# Lecture Notes: A Minibinder Against Bacterial Dihydrofolate Reductase

## The target and its site

The target was bacterial dihydrofolate reductase, an enzyme that makes the reduced folate cells need to build DNA precursors. The sequence used may be one domain of it.

Target sequence: MLYSFVVAVASNGVIGRDNAVPWKIPEDMAFFKRVTMGKPMVMGRRTWDSIGHPLPGRTSIVVTTQREWPAPDGVLVAHSLKEARFFSELAGTVHGVDETSIIGGAEIFREALPFTNRIYFTEVHADIEGDVLFPAFDRSEWVESFREDCKASGDNPHDYSFVILERATALAE

The binder was a 79-residue minibinder.

Starting design: MAIEKLPERALEVLIEVIRKKLPKIKSEEEFEKFIRRLASIVNRYYPDELPAKITKEELEREIRVLADALEEERKRRKQ

Predicted starting complex, target first:
Amino acid sequence: MLYSFVVAVASNGVIGRDNAVPWKIPEDMAFFKRVTMGKPMVMGRRTWDSIGHPLPGRTSIVVTTQREWPAPDGVLVAHSLKEARFFSELAGTVHGVDETSIIGGAEIFREALPFTNRIYFTEVHADIEGDVLFPAFDRSEWVESFREDCKASGDNPHDYSFVILERATALAE
Amino acid sequence: MAIEKLPERALEVLIEVIRKKLPKIKSEEEFEKFIRRLASIVNRYYPDELPAKITKEELEREIRVLADALEEERKRRKQ
Repeated sequence: MLYSFVVAVASNGVIGRDNAVPWKIPEDMAFFKRVTMGKPMVMGRRTWDSIGHPLPGRTSIVVTTQREWPAPDGVLVAHSLKEARFFSELAGTVHGVDETSIIGGAEIFREALPFTNRIYFTEVHADIEGDVLFPAFDRSEWVESFREDCKASGDNPHDYSFVILERATALAE
Repeated sequence: MAIEKLPERALEVLIEVIRKKLPKIKSEEEFEKFIRRLASIVNRYYPDELPAKITKEELEREIRVLADALEEERKRRKQ
């Protein structure tokens, strides 16, 4: 199973404010949908609350320590990343996929980083006020395999770039 | 089979996956590929809990027994 992050990060490292994305970039929403479609999605409970519903064509795996968290139908509840990875492998077998998207938040990213192979990294070219930061990581372990620079448009005042980072040395499976 | 030793939630998800996939398997060859992959996954996270040498009929019987046992356990805890 290949694990990838899907995340948008401001120039100052911010990924969220009050459990929400503090910008609105329709092109990034479309990119997120395109990258995650058909894959298991691993997320923390706060990220689930921000989305608010199951996303069509994707299997949601929510990581929480709450034993009695009332999962909606079709949502898998994991109590650890070990359990979430097990469920990702099982869901991948059902749907014939070998990639799982990890979509946040910061604690889930931090814990998953050691076994993650790829980052779909949207750079938001602005300093944005927020209380949630993307975890520090050693950029020298990662190679940029794709970049598309995009200009602010519509109601979005920020330039942005779609970047794909690949781990320089493949992780053992 | 020792998969009843998995944590309850993990066992529930495993049984659900088998129930979704198994009816779509049309040949013994497809079943052998499925069970080998499934055993590889299970044993990676919970070592030695699923043998890859089980027949389709044996697997169907075992997951039915385990699913019934889980349902009875839930009923007991609600009382």

The site centered on a target helix running from Lys82 to His95. Phe86, Phe87, Leu90 and Val94 gave it a greasy surface, while Lys82, Glu83, Arg85 and Glu89 placed charges around it. Leu76, on a strand, lay beside Phe87. The binder met this surface with helix 1, helix 2 and the loop after helix 2.

The structures and the binding effects described here were all computed; nothing was measured. Each round tested one edit on the best design so far, and an edit was carried forward only if predicted binding improved.

## Round 1: p.Tyr45Phe

Binder Tyr45, on helix 2, packed against target Lys82, Arg85, Phe86 and Glu89. The edit removed its hydroxyl and kept the ring. Predicted binding was essentially unchanged, so the starting design stayed the best. Phe45 kept all four packing contacts, and its backbone gained a hydrogen bond to Lys82. The aromatic ring, which both residues share, probably did most of the work here.

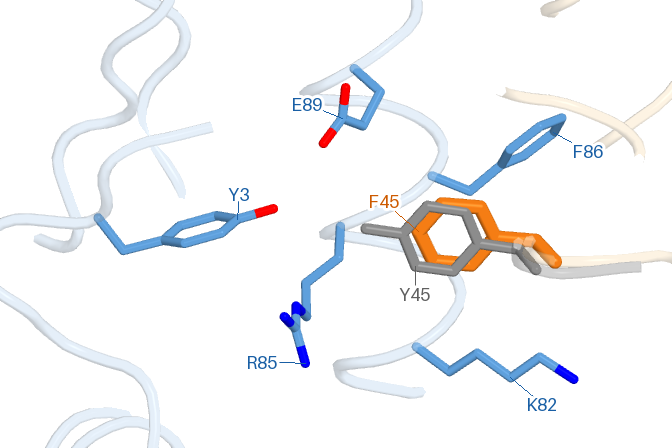
Close-up of p.Tyr45Phe, old side chain gray and new one orange, with target residues Tyr3, Lys82, Arg85, Phe86 and Glu89 in blue. Here and below, any dashes link polar atoms that lie close in one sampled model; the description keeps to bonds found in a majority of the models.

## Round 2: p.Val13Ile

Binder Val13, on helix 1, packed on target Leu76 and Phe87. The edit lengthened a branched, nonpolar side chain by one carbon. By the model, the new version was less likely to bind, and it was dropped. Ile13 kept both contacts and also reached Leu90, so more contact did not mean a better design. A likely reason is that the extra bulk fitted poorly.

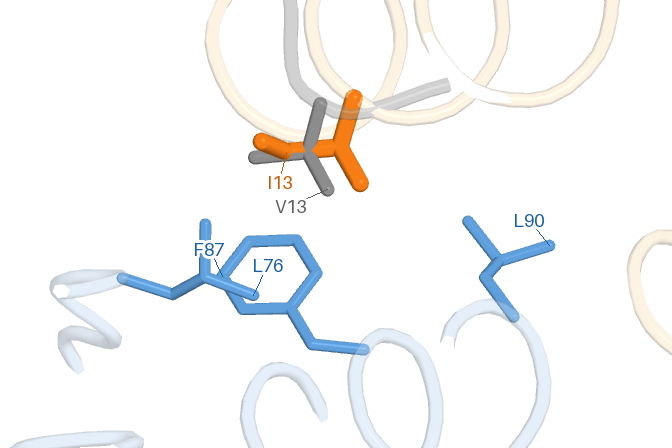
Close-up of p.Val13Ile, with target residues Leu76, Phe87 and Leu90.

## Round 3: p.Ile41Val

Binder Ile41, on helix 2, packed on target Phe86 and Glu89. The edit trimmed one carbon from it. The model saw no real difference, and the best design so far was kept. Val41 held both contacts and added Leu90, while binder Arg37 gained packing on Thr93 and hydrogen bonds to the backbones of Gly92 and Val97. Valine is nearly as large and just as nonpolar, which may be why the swap was tolerated.

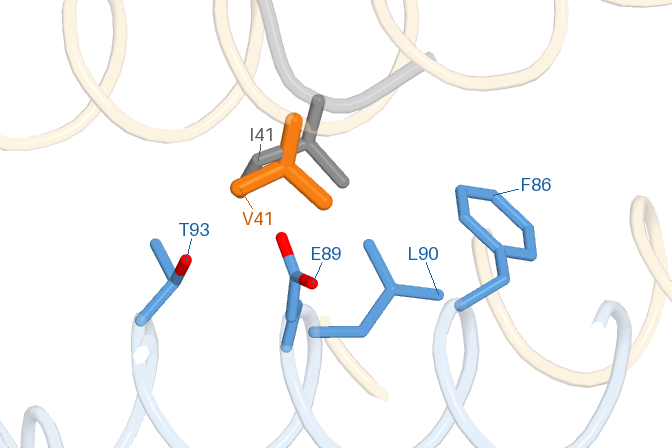
Close-up of p.Ile41Val, with target residues Phe86, Glu89, Leu90 and Thr93.

## Round 4: p.Leu14Thr

Binder Leu14, on helix 1, packed on target Leu90. The edit put a smaller, more polar side chain there. Predicted binding came out level with the best design so far, which stayed in place. Thr14 made only glancing contact with Phe86 and Leu90, and binder Tyr45 no longer packed on Lys82, though binder Arg37 now packed on Thr93. That new contact may have offset part of the loss, but the contacts do not settle it.

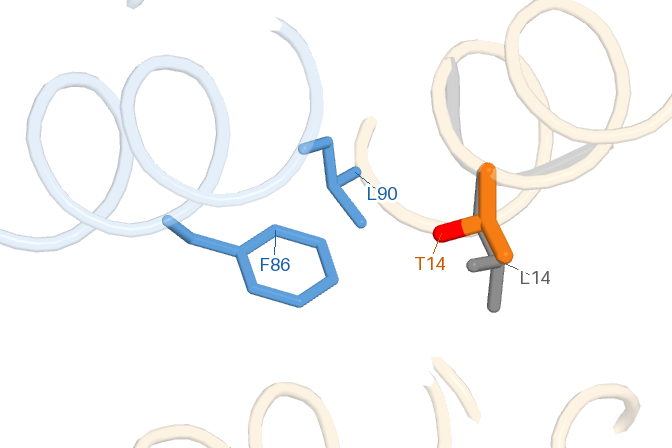
Close-up of p.Leu14Thr, with target residues Phe86 and Leu90.

## Round 5: p.Ile41Asn

This edit returned to binder Ile41, with its packing on target Phe86 and Glu89, and exchanged a greasy side chain for a polar one. The complex was predicted to be neither stabilized nor destabilized, and the edit was not kept. Asn41 still packed on both residues. Elsewhere, binder Arg9 came to pack on Phe87 and Tyr46 on Lys82, while Tyr45 lost Lys82. With valine and asparagine both neutral, this position probably did not depend on a strictly nonpolar side chain.

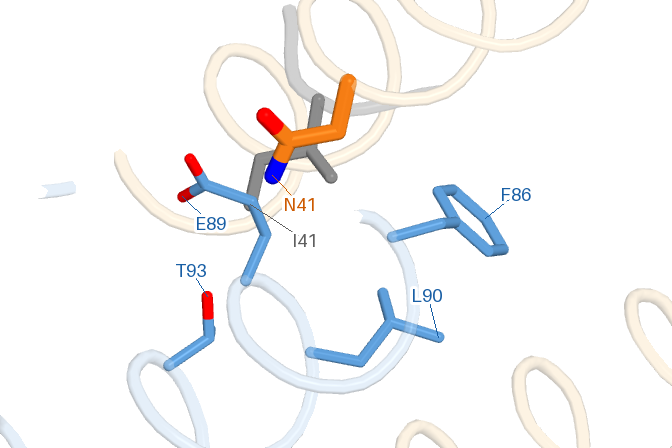
Close-up of p.Ile41Asn, with target residues Phe86, Glu89, Leu90 and Thr93.

## Round 6: p.Val42Thr

Binder Val42, on helix 2, packed on target Phe86. The edit kept the size and branching but added a hydroxyl. Predicted binding held steady, and the best design so far did not change. Thr42 packed on Phe86 just as valine had. Similar size probably explains the tolerance.

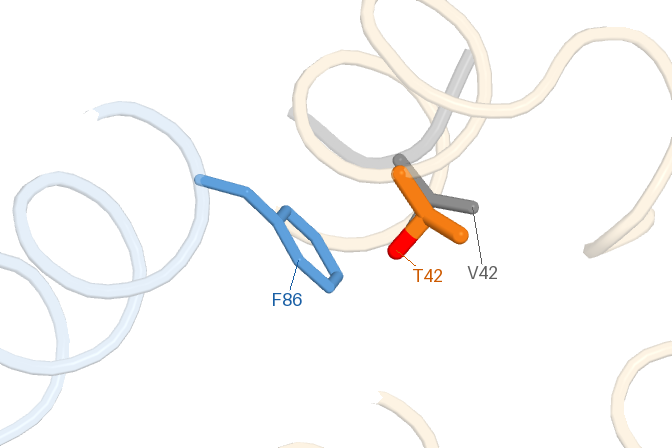
Close-up of p.Val42Thr, with target residue Phe86.

## Round 7: p.Arg9Ala

Binder Arg9, on helix 1, made only light contact with target Val75, Leu76, Val77, Glu83 and Phe87. The edit replaced a long, charged side chain with a very small one. It was predicted to stabilize the complex, and p.Arg9Ala was carried forward. Ala9 also touched the target only lightly, at Val77, His79, Glu83 and Phe87, while binder Tyr46 gained packing on Lys82. The direct contacts do not explain the gain; perhaps a small side chain simply suited this edge better than a long one.

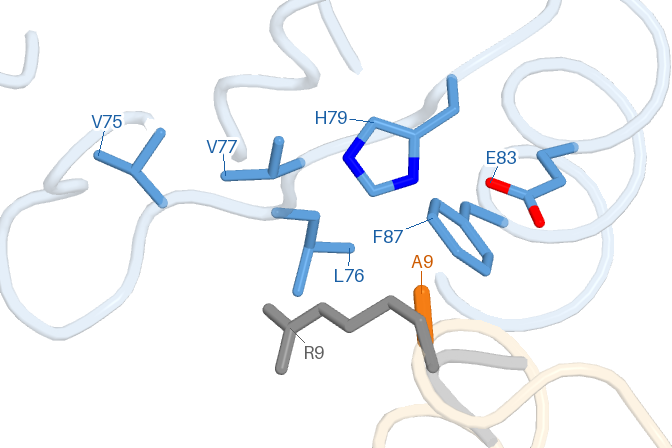
Close-up of p.Arg9Ala, with target residues Val75, Leu76, Val77, His79, Glu83 and Phe87.

## Round 8: p.Val42Phe

Back at binder Val42, which packed on target Phe86, the edit brought in a large aromatic ring. Predicted binding was far weaker, and the design with Ala9 remained the best. Phe42 still packed on Phe86, and binder Ala10 gained Phe87, but Tyr46 lost Lys82. Since threonine had been tolerated here, the size of the new ring is the likelier problem.

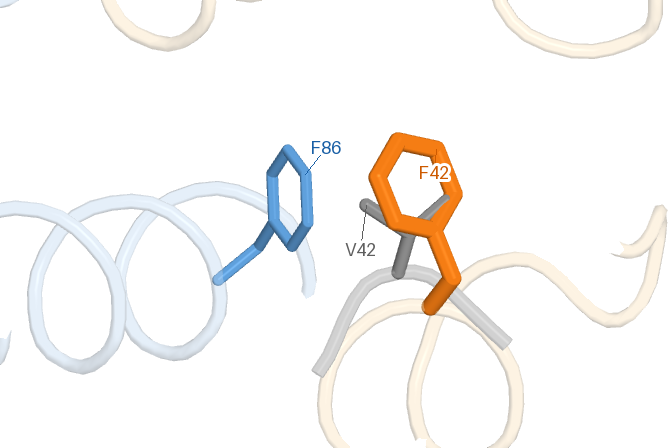
Close-up of p.Val42Phe, with target residue Phe86.

## Round 9: p.Val17Leu

Binder Val17, on helix 1, packed on target Leu90 and Val94. The edit made this nonpolar side chain one carbon larger. The complex was predicted to be destabilized, and the edit was set aside. Leu17 kept both contacts, though binder Tyr46 again lost Lys82. The added size may have been hard to fit.

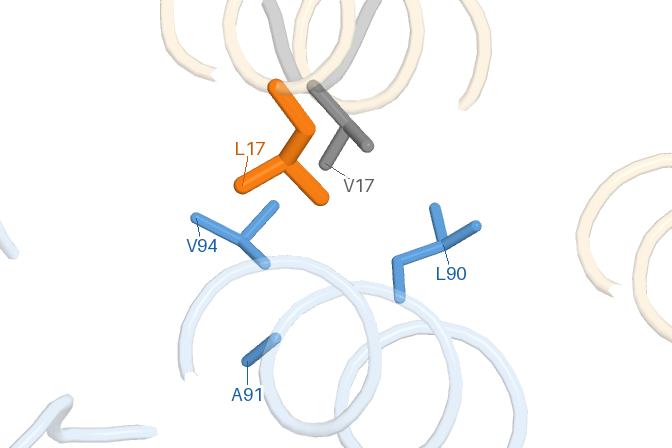
Close-up of p.Val17Leu, with target residues Leu90, Ala91 and Val94.

## Round 10: p.Val17Thr

The same binder Val17, packed on target Leu90 and Val94, was now exchanged for a polar residue of nearly equal size. This version was more likely to bind, by the model, and p.Val17Thr joined p.Arg9Ala in the best design so far. Thr17 packed on the same two residues, so the contact list does not explain the improvement. Together with the leucine result, it suggests a position that prefers a compact side chain and accepts a hydroxyl.

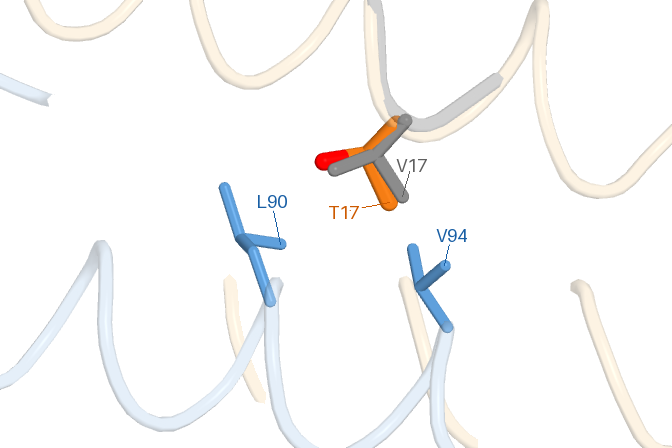
Close-up of p.Val17Thr, with target residues Leu90 and Val94.

## Round 11: p.Tyr45Arg

Binder Tyr45 now packed on target Lys82, Arg85, Phe86 and Glu89, with a backbone hydrogen bond to Lys82. The edit replaced its ring with a long, positively charged chain. The model predicted a large loss of binding, and the edit was rejected. Arg45 formed a salt bridge with Glu89 and still packed on Phe86, but it sat near the like charge of Arg85 and lost its contacts with Lys82. Phenylalanine had been neutral here, so losing the ring and adding positive charge probably both hurt.

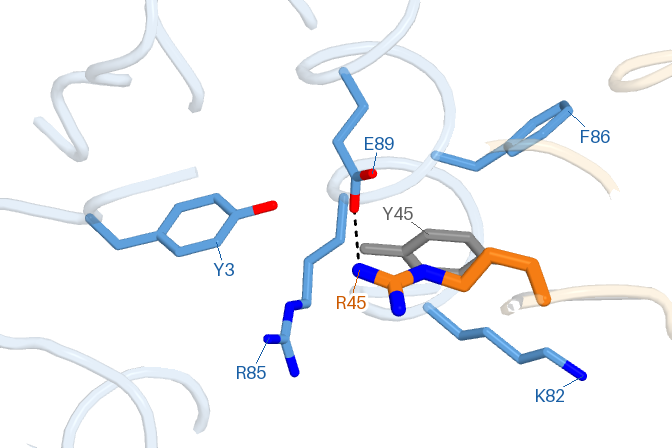
Close-up of p.Tyr45Arg, with target residues Tyr3, Lys82, Arg85, Phe86 and Glu89.

## Round 12: p.Ala10Pro

Binder Ala10, on helix 1, packed on target Phe86. The edit introduced proline, a residue that often disturbs helices. Predicted binding was stronger, and p.Ala10Pro was carried forward. Pro10 packed on both Glu83 and Phe86. Binder Lys21 and Lys24 gained hydrogen bonds to the backbones of Thr93 and Val94, and Ile41 gained Leu90, while Leu6 lost Phe86 and Tyr45 lost its packing on Lys82. Proline's larger nonpolar surface may have helped, but the wider shifts make the cause uncertain.

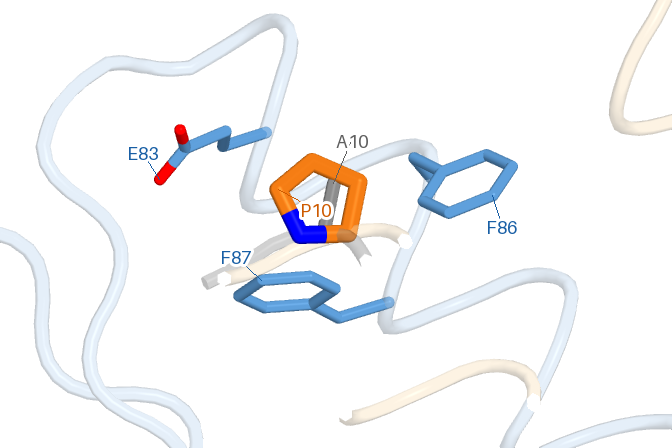
Close-up of p.Ala10Pro, with target residues Glu83, Phe86 and Phe87.

## Round 13: p.Arg37Gly

Binder Arg37, on helix 2, formed a salt bridge with target Glu89 and packed on Thr93. The edit removed the whole side chain. Predicted binding barely moved, and the best design so far stood. Gly37 had no lasting contact with the target. The salt bridge therefore seems to have added little, perhaps because binder Arg44 also paired with Glu89.

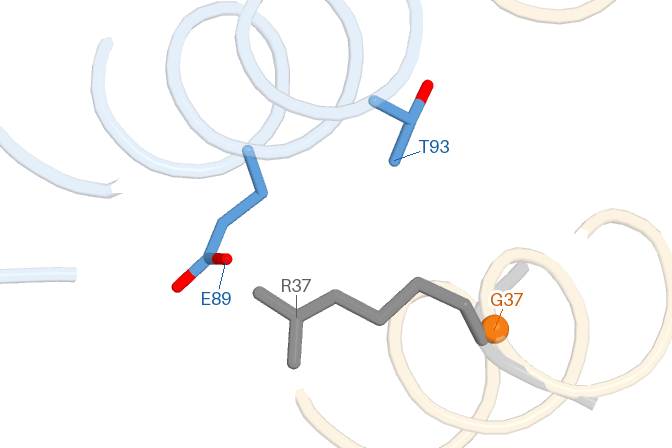
Close-up of p.Arg37Gly, with target residues Glu89 and Thr93.

## Round 14: p.Arg44Leu

Binder Arg44, on helix 2, formed a salt bridge with target Glu89 and a hydrogen bond to the backbone of Glu173, although it also lay near the like charge of Arg85. The edit substituted a nonpolar side chain. The complex was predicted to be strongly destabilized, and the edit was not kept. Leu44 made no stable contact. The hydrogen bonds from binder Lys21 and Lys24 disappeared, as did Ile41's packing on Leu90, while Leu6 gained Phe86 and Pro10 gained Phe87. Loss of the positive charge facing Glu89 is a likely part of the reason.

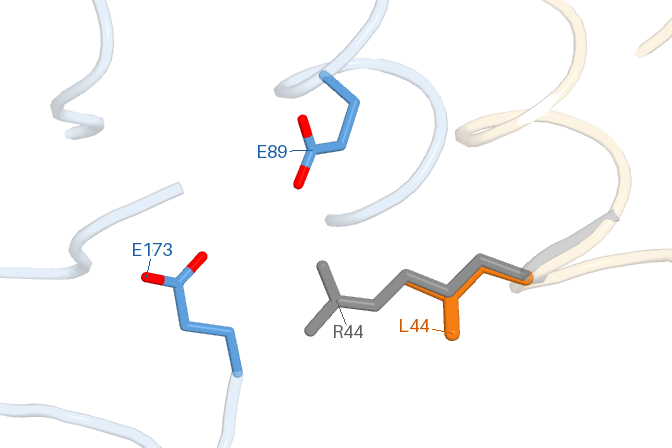
Close-up of p.Arg44Leu, with target residues Glu89 and Glu173.

## Round 15: p.Tyr46His

Binder Tyr46, in the loop after helix 2, packed on target Lys82 and Phe86. The edit put in a smaller, more polar ring. By the model, binding was much less likely, and the edit was dropped. The predicted placement of this variant was too uncertain for its contacts to be read, so the cause stays open, though the weaker packing expected of histidine would fit.

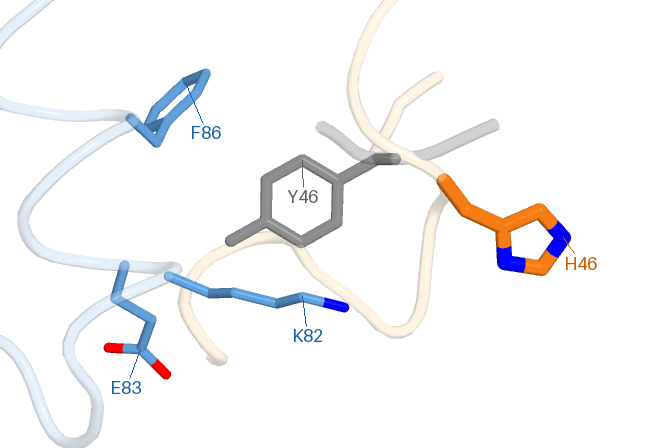
Close-up of p.Tyr46His, with target residues Lys82, Glu83 and Phe86.

## The best design overall

The best design carried p.Arg9Ala, p.Val17Thr and p.Ala10Pro, and its predicted binding was far stronger than that of the starting design.

Final design: MAIEKLPEAPLEVLIETIRKKLPKIKSEEEFEKFIRRLASIVNRYYPDELPAKITKEELEREIRVLADALEEERKRRKQ

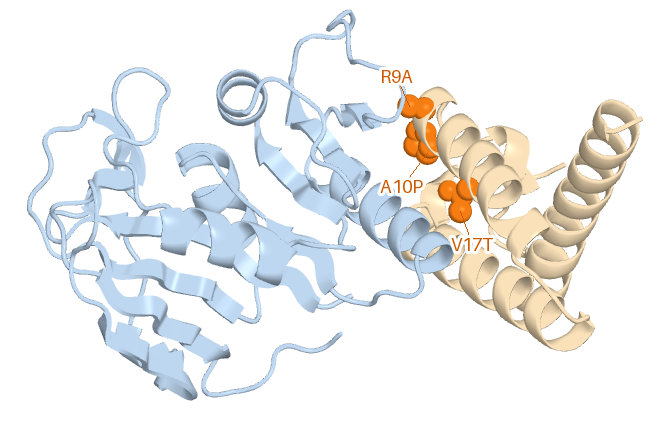
The whole final complex, target in pale blue and binder in pale orange, with the side chains that differ from the start as orange spheres.

## What this target wants from a binder

The predictions favor a binder that lays two helices along the target's Lys82 to His95 helix and fits its greasy face closely. On helix 1, they favor compact side chains: valine over isoleucine at position 13, and threonine over valine or leucine at position 17. Alanine at position 9 and proline at position 10 were also favored, for reasons the contacts only partly show. Position 14 accepted threonine in place of leucine.

On helix 2, position 45 calls for an aromatic ring over Phe86 and its charged neighbors, and arginine is best avoided there. Position 44 appears to need its arginine, opposite Glu89, though leucine was the only alternative tried. Position 42 suits a small, branched side chain and not a large ring. Positions 41 and 37 were forgiving, although position 41 was tested only before the three carried edits were in place. In the loop, tyrosine at position 46 was strongly preferred to histidine.

The broader lesson is that counting contacts is not enough. Isoleucine at position 13 added a contact and was predicted to bind less well, while glycine at position 37 lost its contacts at almost no predicted cost. Against this surface, the predictions reward close fit and well-placed charge over sheer size.